# Nanobody mutations against a BMC domain-containing protein

The target is a BMC domain-containing protein from Bacteria.

Target sequence: MGKAYGFFEIPSVTAAVVALDIMCKTAEVEMVTWEKKLGGRLVTIVIRGDVSAVKQAMEAAQEGGIKQPVVQVVIPNPHEEILKLVWQSANRVIS

Starting nanobody, with both chains numbered sequentially: EVQLVESGGGVVQPGGSLRLSCVASRITSSSRHYAWYRQTPGNQRDWLATITPYGTTYYADSVKGRFTVSRDNAKNTVYLQMNSLRPEDTALYYCRDKDYDYWGQGTLVTVSS

Computed backbone of the complex, before any changes:
Amino acid sequence: MGKAYGFFEIPSVTAAVVALDIMCKTAEVEMVTWEKKLGGRLVTIVIRGDVSAVKQAMEAAQEGGIKQPVVQVVIPNPHEEILKLVWQSANRVIS
Amino acid sequence: EVQLVESGGGVVQPGGSLRLSCVASRITSSSRHYAWYRQTPGNQRDWLATITPYGTTYYADSVKGRFTVSRDNAKNTVYLQMNSLRPEDTALYYCRDKDYDYWGQGTLVTVSS
């Protein structure tokens, strides 16, 4: 069974850091990457884990974070083209 | 040294109930995220449930509706109430402090006839 990926888009780097901390403390999820756009005024966090864990982590971050997400989605077992984009991003951030 | 000590494991028949305890020594439990995990031999530890400092609870699908996590901050104790137990719930159960990444030693739960 494949992993689910959560995409959590939020309007500041600091709010993204707080949201990620909540996510990782709430459920068994891991950060895959993040994408900063508009000079850091829009940040998308990508996490992965079992679908229930990802959903609950993102719910907790929405409720407990310092800013509301602009958009968020959970994609169970994403298409390989999504995975390519996500992991290309991860290679740039991790490297 | 911070210690998390689990207890309450034992042998129970399918359909039965057990309550596990996790006592946190040398730390204030009220500010921490505590989670329960379980492990069978040769497998990774599976996340089951989390309780936040504010009392909000989260569950893996495999145990939602059957297991309830709770806390008693006066006793620095976290509980896992396990109902409607099944043979596949047989495992070593661990509690974890998610803020500082401390683990307990585990308590064994066996569900069999």

Every structure and every outcome below was computed; nothing here has been measured in an experiment.

## 1. Trial 1: T50F and Y58I

Both mutations fell in or beside CDR2 of the starting nanobody, the first parent. The side chain of T50 hydrogen-bonded to the backbone of the target's T26 and lay against that residue. Y58 packed against the target's T26, Q56 and A60. T50F put a large aromatic ring in place of a small hydroxyl-bearing side chain, and Y58I replaced an aromatic ring with a branched aliphatic group.

The double mutant was far less likely to bind, by the model, and the parent was kept. The variant could not be placed reliably on the target, so no new contacts can be described. One probable factor is that phenylalanine cannot form the hydrogen bond T50 made, though the two mutations were not separated.

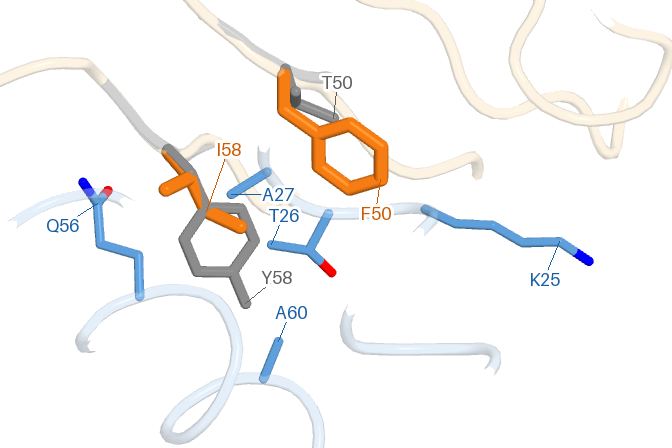
Close-up of T50F and Y58I laid onto the earlier design's pose, with old side chains gray, new ones orange, and the target's K25, T26, A27, Q56 and A60 blue. These views use one predicted model apiece and draw its polar contacts as dashes; some don't hold up in repeat predictions, and the text doesn't count them.

## 2. Trial 2: Y58F and Y59N

This trial returned to Y58 and added its CDR2 neighbor. Y58 still packed against the target's T26, Q56 and A60, while the backbone of Y59 hydrogen-bonded to Q56. Y58F removed only a hydroxyl group; Y59N exchanged an aromatic side chain for a smaller polar amide.

By the model, this pair was far less likely to bind than the parent, which stayed in place. The binding arrangement was again not predicted with confidence. The earlier contacts do not explain the size of the drop: phenylalanine keeps the ring at 58, and the hydrogen bond at 59 came from the backbone.

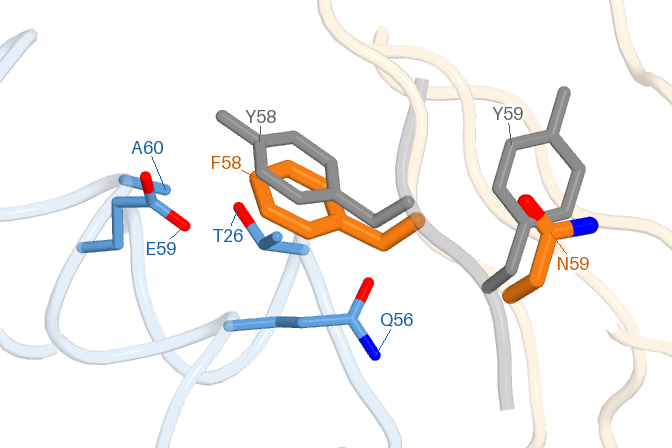
Close-up of Y58F and Y59N, with the target's T26, Q56, E59 and A60 drawn.

## 3. Trial 3: R96H and K98Q

Attention moved to CDR3. R96 formed a salt bridge with the target's E28. K98 packed against the target's K25, and its side chain hydrogen-bonded to the backbone of C24 and A27. R96H offered a weaker, only partly charged base, and K98Q a neutral amide.

The result was far less likely to bind, by the model, so the parent was unchanged. No dependable placement emerged for either new side chain. Reduced positive charge opposite the acidic E28 is a plausible cause, but the trial cannot divide the loss between the two positions.

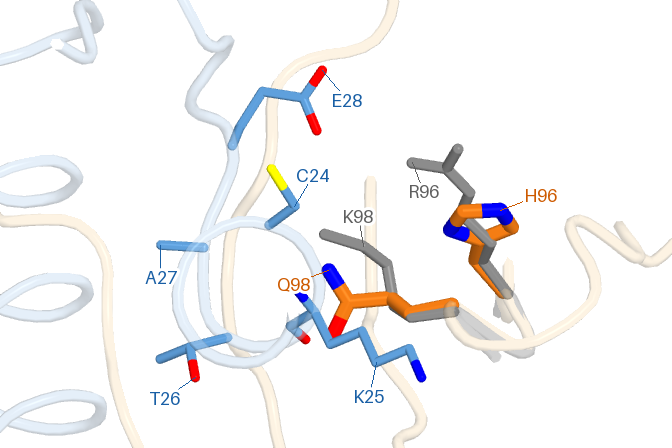
Close-up of R96H and K98Q laid onto the earlier design's pose, with the target's C24, K25, T26, A27 and E28 drawn.

## 4. Trial 4: Y34F and D101G

Neither residue had a steady contact with the target. Y34 sits in CDR1, and Y34F removed its hydroxyl while keeping the ring. D101 sits in CDR3, and D101G removed an acidic side chain altogether.

The double mutant was more likely to bind, by the model, and became the new parent. F34 and G101 still made no steady contact, but the binder's K98 gained a salt bridge with the target's E28. Loss of the negative charge at 101 may have left K98 freer to pair with E28, although Y34F was present too and its share is unknown.

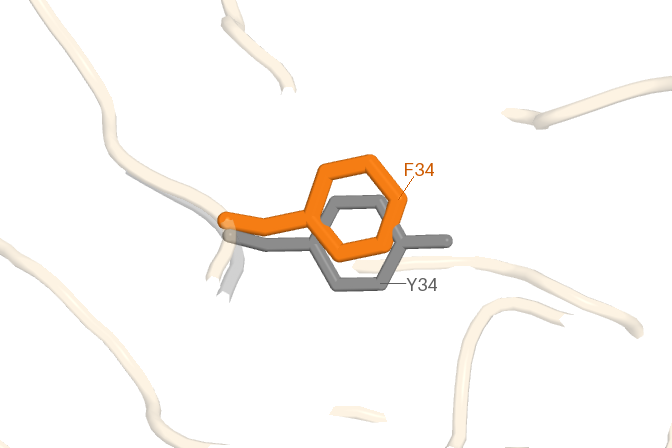
Close-up of Y34F, with no target residue close enough to be drawn.

## 5. Trial 5: T50K and Y58A

In the new parent, T50 kept its side-chain hydrogen bond to the backbone of the target's T26, and Y58 its packing against T26, Q56 and A60. T50K introduced a long, positively charged side chain. Y58A cut a large aromatic one back to a methyl group.

The model rated this variant far less likely to bind, and the parent was retained. It gave no trustworthy position for the mutated residues. Alanine offers much less surface for packing than tyrosine, which may have contributed, but the change at 50 came with it.

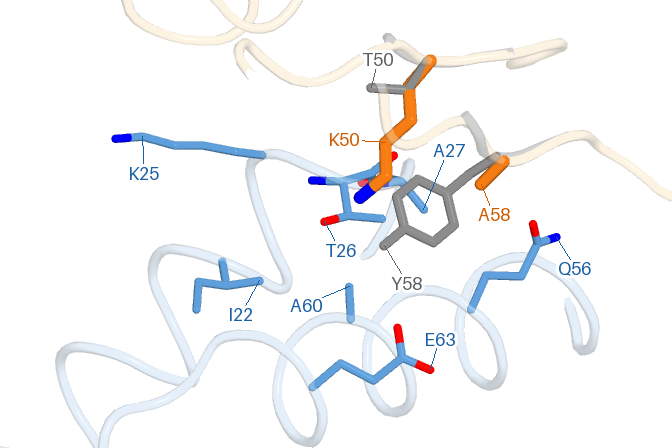
Close-up of T50K and Y58A laid onto the earlier design's pose, with the target's I22, K25, T26, A27, Q56, A60 and E63 drawn.

## 6. Trial 6: H33L

This single mutation was in CDR1, where H33 packed against the target's K25. H33L replaced a polar aromatic ring with an aliphatic side chain.

The variant was far less likely to bind, by the model, and was not carried forward. Its interface could not be modelled with confidence. Because nothing else changed, the predicted loss belongs to this mutation; leucine's lack of a polar aromatic surface to set against K25 is a likely reason.

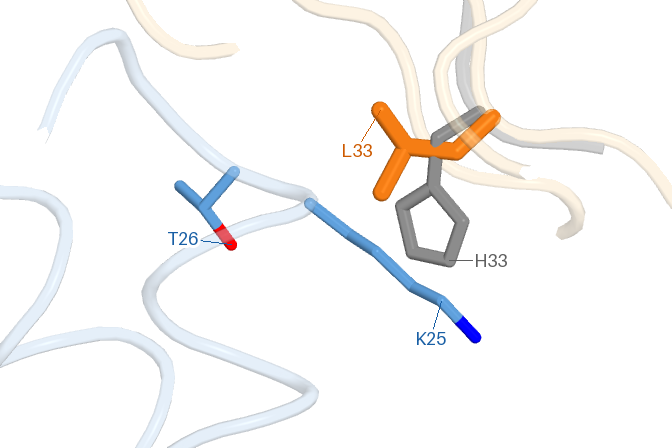
Close-up of H33L laid onto the earlier design's pose, with the target's K25 and T26 drawn.

## 7. Trial 7: T52N

T52 lies in CDR2 but had no steady contact with the target. T52N kept the position polar, replacing a hydroxyl-bearing side chain with an amide.

This variant was more likely to bind, by the model, and became the parent. N52 did not touch the target steadily either, and no other contact change accompanied it. The contacts therefore leave the improvement unexplained.

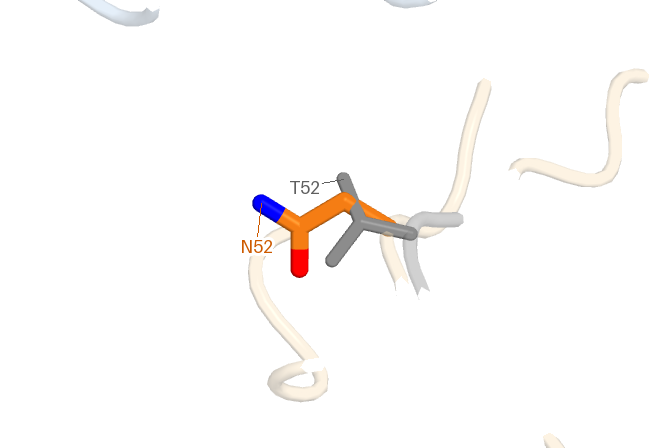
Close-up of T52N, with no target residue close enough to be drawn.

## 8. Trial 8: Y59S and K98Y

Y59 supplied a backbone hydrogen bond to the target's Q56. K98 packed against K25, hydrogen-bonded through its side chain to the backbone of C24, and formed a salt bridge with E28. Y59S left a small polar side chain in CDR2; K98Y put an uncharged aromatic one in CDR3.

Predicted binding became far less likely, and the parent remained. The model did not settle on a reliable arrangement. Tyrosine cannot supply the positive charge that K98 used with E28, a probable part of the loss, though Y59S may also have mattered.

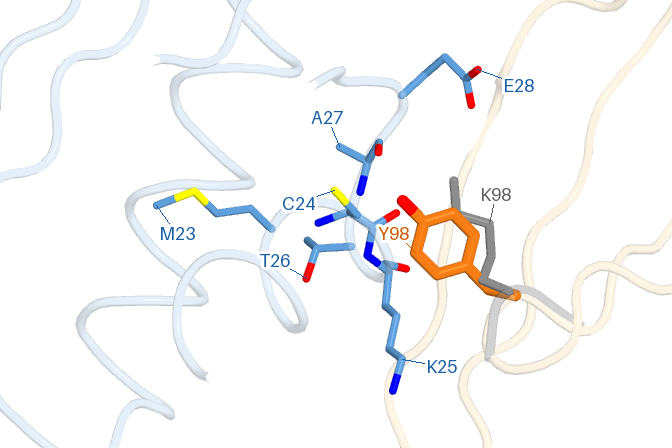
Close-up of K98Y laid onto the earlier design's pose, with the target's M23, C24, K25, T26, A27 and E28 drawn.

## 9. Trial 9: Y58N and Y59T

The two adjacent CDR2 tyrosines were changed together. Y58 packed against the target's T26, Q56 and A60, and Y59 made its backbone hydrogen bond to Q56. Y58N and Y59T both substituted smaller, polar, non-aromatic side chains.

The pair was far less likely to bind, by the model, leaving the parent as it was. Neither replacement had a confidently predicted contact. Loss of aromatic packing surface is a reasonable inference, but the two positions were not tested apart.

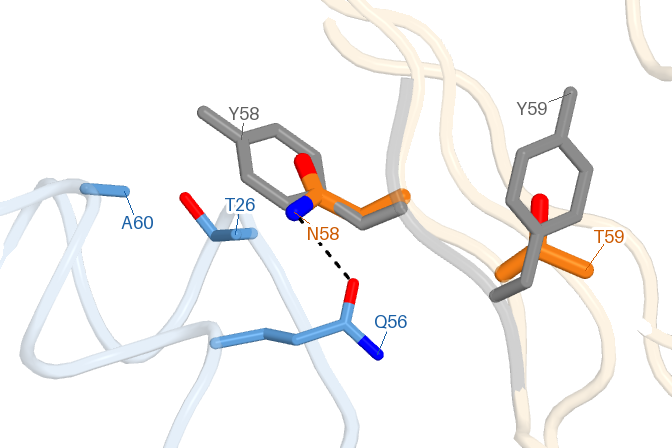
Close-up of Y58N and Y59T, with the target's T26, Q56 and A60 drawn.

## 10. Trial 10: T50E

T50 was changed alone. Its side chain both hydrogen-bonded to the backbone of the target's T26 and packed against that residue. T50E introduced a longer, negatively charged side chain.

The mutant was far less likely to bind, by the model, and the parent stood. No secure pose was obtained. With no second mutation to share the effect, the prediction points to position 50 itself, where a longer charged group probably fits poorly beside T26.

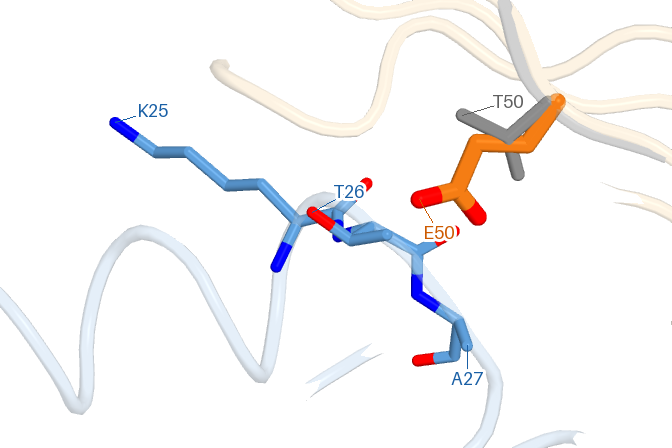
Close-up of T50E laid onto the earlier design's pose, with the target's K25, T26 and A27 drawn.

## 11. Trial 11: S29F

S29, in CDR1, had no steady contact with the target. S29F replaced its small polar side chain with a large hydrophobic ring.

The variant was about as likely to bind as the parent, by the model, so the parent was kept. F29 made no steady contact with the target, which is consistent with the negligible effect.

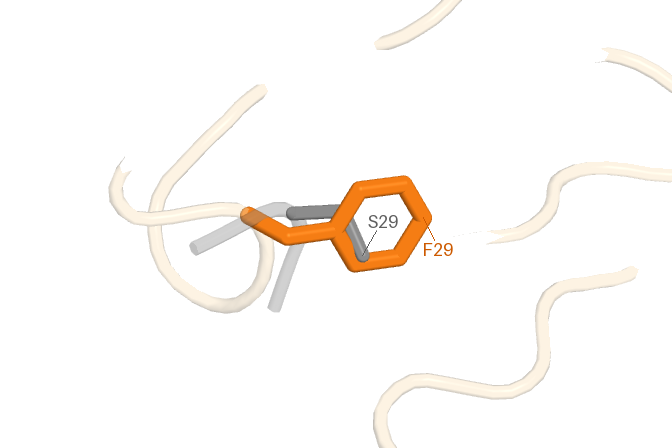
Close-up of S29F, with no target residue close enough to be drawn.

## 12. Trial 12: T50K

The lysine first tried alongside Y58A was now tested alone. T50 still hydrogen-bonded to the backbone of the target's T26 and packed against it; T50K exchanged that compact side chain for a long, positively charged one.

Alone, it was still far less likely to bind, by the model, and it was not adopted. The predicted placement was again unreliable. T50K was thus enough to cause a large predicted loss without Y58A, probably because its length and charge suit this spot badly.

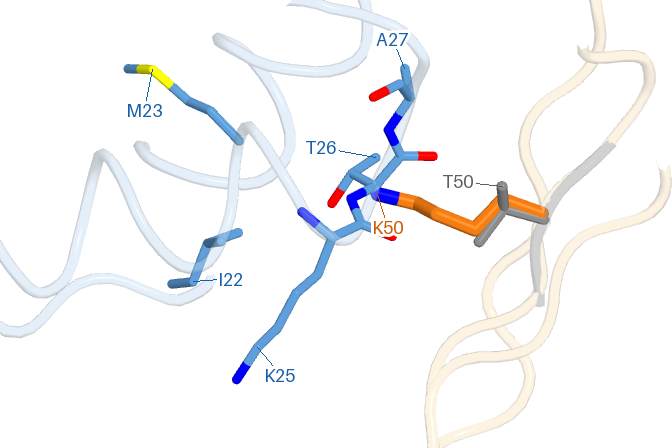
Close-up of T50K laid onto the earlier design's pose, with the target's I22, M23, K25, T26 and A27 drawn.

## 13. Trial 13: K98Q and D99Y

These neighbors in CDR3 carried opposite charges. K98 contacted C24 and K25 and formed a salt bridge with the target's E28, while D99 packed against K25 and formed a salt bridge with it. K98Q and D99Y made both positions neutral.

The double mutant was far less likely to bind, by the model, and the parent was preserved. Its contacts could not be assigned with confidence. Losing both charges that matched the target's E28 and K25 would account for the direction of the result, without showing which mattered more.

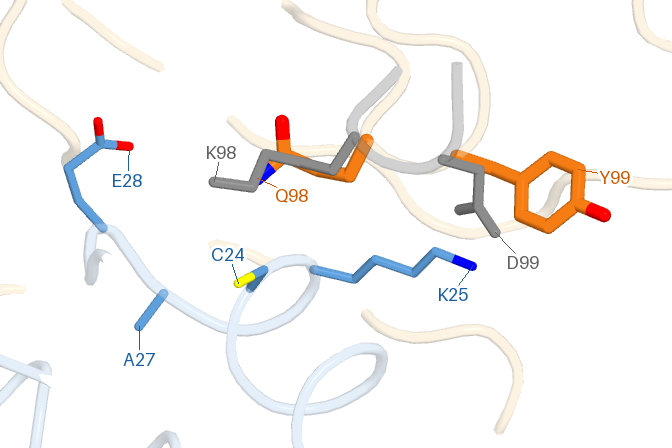
Close-up of K98Q and D99Y laid onto the earlier design's pose, with the target's C24, K25, A27 and E28 drawn.

## 14. Trial 14: R32I and H33Y

Both mutations were in CDR1. R32 made no steady contact, and R32I replaced its positive charge with an aliphatic side chain. H33 packed against the target's K25, and H33Y substituted a larger aromatic ring with a hydroxyl group.

This combination was more likely to bind, by the model, and became the parent. I32 remained without steady contact, whereas Y33 packed against both K25 and T26. The larger ring's added contact may have helped, but R32I could also have contributed.

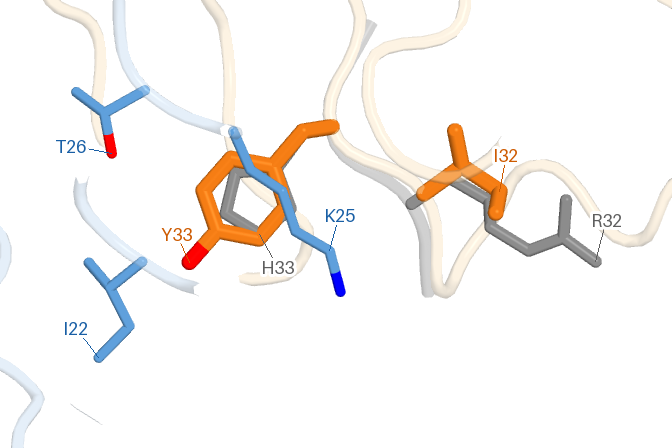
Close-up of R32I and H33Y, with the target's I22, K25 and T26 drawn.

## 15. Trial 15: R96G and D99I

R96 and D99 in CDR3 held salt bridges with the target's E28 and K25, respectively, and D99 also packed against K25. R96G removed a side chain; D99I replaced an acid with a hydrophobic group.

The variant was far less likely to bind, by the model, so the parent was retained. G96 had no steady contact, while I99 still packed against K25 but without a salt bridge. Loss of the two charge pairs is the likely reason, and packing at 99 did not make up for it.

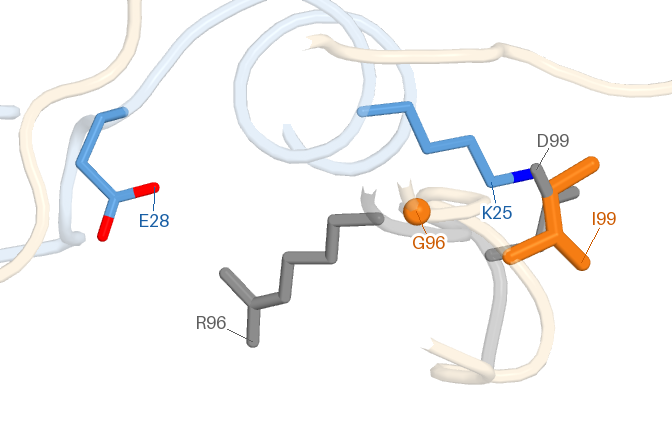
Close-up of R96G and D99I, with the target's K25 and E28 drawn.

## 16. Trial 16: Y58K and Y59F

Y58 packed against the target's T26, Q56 and A60, and Y59 contributed a backbone hydrogen bond to Q56. Y58K brought in a flexible positive charge; Y59F removed a hydroxyl but kept the ring.

Despite its new contacts, the pair was far less likely to bind, by the model, and the parent was kept. K58 retained the packing and added salt bridges with the target's E59 and E63, and the binder's W47 gained a hydrogen bond to the backbone of T26. Against that, F59 only grazed Q56, and Y33 lost its packing against T26. Those losses may have contributed, but the contacts do not fully explain so large a drop.

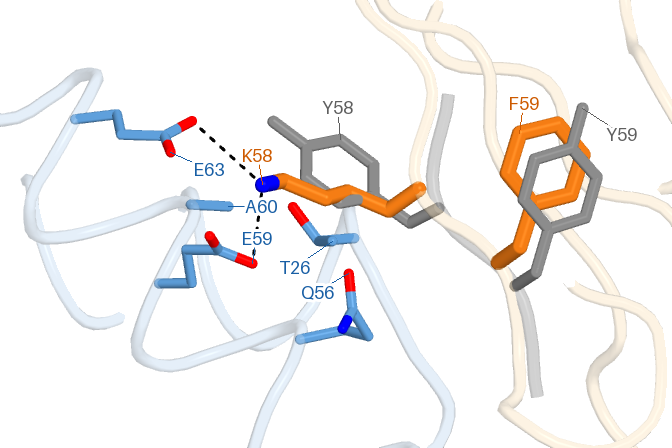
Close-up of Y58K and Y59F, with the target's T26, Q56, E59, A60 and E63 drawn.

## 17. Trial 17: Y33Q and Y58E

Y33 in CDR1 packed against the target's K25 and T26; Y58 in CDR2 packed against T26, Q56 and A60. Y33Q substituted a neutral amide, and Y58E a negatively charged side chain.

The double mutant was far less likely to bind, by the model, and the parent was unchanged. No reliable interface was predicted. Removing two aromatic packing surfaces at once is a plausible cause, with the individual effects unresolved.

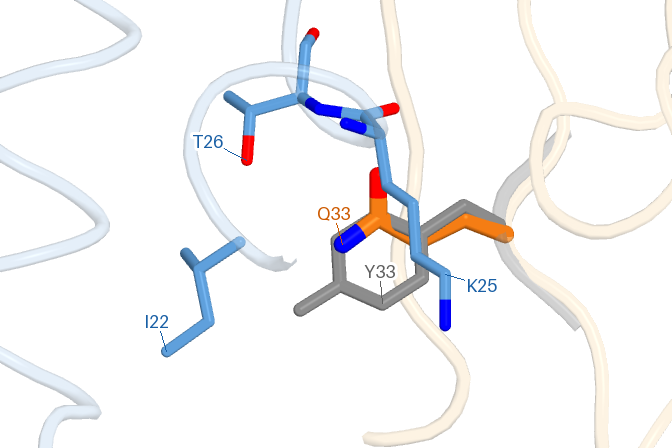
Close-up of Y33Q laid onto the earlier design's pose, with the target's I22, K25 and T26 drawn.

## 18. Trial 18: T50G

T50 once more provided a side-chain hydrogen bond to the backbone of the target's T26 and packed against it. T50G removed the side chain.

This single mutant was far less likely to bind, by the model, and was not carried forward. G50 had no steady contact with the target, and Y33 lost its packing against T26. Glycine has no side chain with which to replace the contacts of T50, the probable source of the loss.

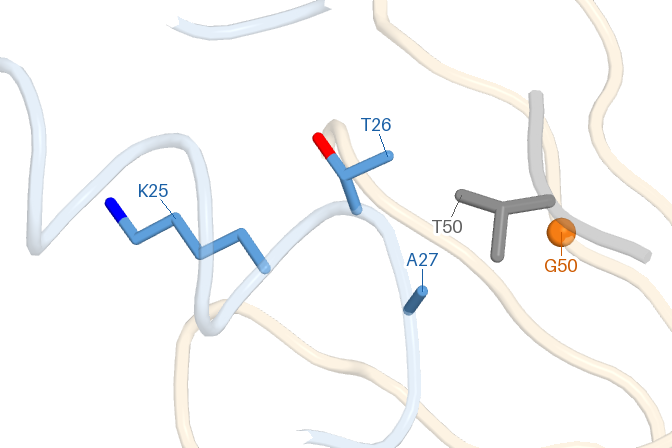
Close-up of T50G, with the target's K25, T26 and A27 drawn.

## Final design and what this target wants

The overall best was the parent established by R32I and H33Y, which also carried Y34F, T52N and D101G. It was far more likely to bind than the starting nanobody, by the model, and its interface was predicted with confidence.

Final nanobody sequence: EVQLVESGGGVVQPGGSLRLSCVASRITSSSIYFAWYRQTPGNQRDWLATINPYGTTYYADSVKGRFTVSRDNAKNTVYLQMNSLRPEDTALYYCRDKDYGYWGQGTLVTVSS

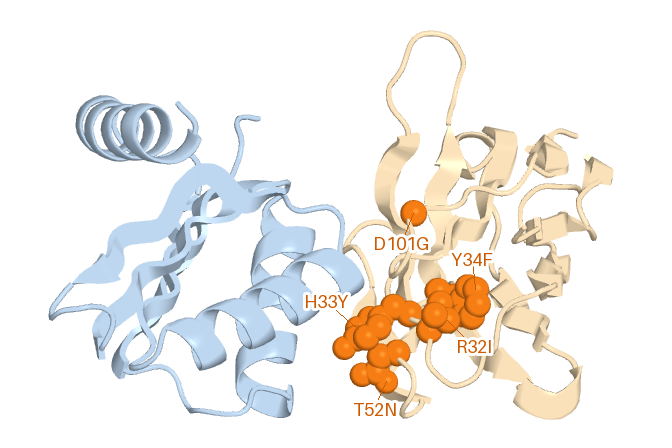
The whole final complex, with the target pale blue, the binder pale orange, and the side chains that differ from the start shown as orange spheres.

The predictions favor a small, hydroxyl-bearing residue at binder position 50, facing the target's T26. This was the best-isolated lesson: lysine, glutamate and glycine each failed alone, and phenylalanine failed in a pair. Long, charged or absent side chains are best avoided there.

At position 33, they favor an aromatic side chain against K25 and T26. Leucine failed alone and glutamine failed in a pair; tyrosine came with a gain, though R32I accompanied it.

In CDR3, the favored pattern is positive charge at 96 and 98 facing E28, and negative charge at 99 facing K25. Neutral replacements at 98 and 99 fared badly, as did histidine or glycine at 96, but always in combination, so the weight of each position remains uncertain.

Tyrosine at 58 and 59 is the cautious choice near T26, Q56 and A60. Every tested replacement came with a large predicted loss, yet none was tried alone. The lysine at 58 also showed that extra salt bridges need not improve the overall prediction.

Y37, W47 and D61 were never mutated. Their modelled contacts with E28, with A27, E28, A53 and Q56, and with S52, respectively, are reasons to keep them, not proof that they are essential.

Finally, residues away from the contacts deserve attention: T52N was favored alone, and Y34F with D101G together, whereas S29F changed little.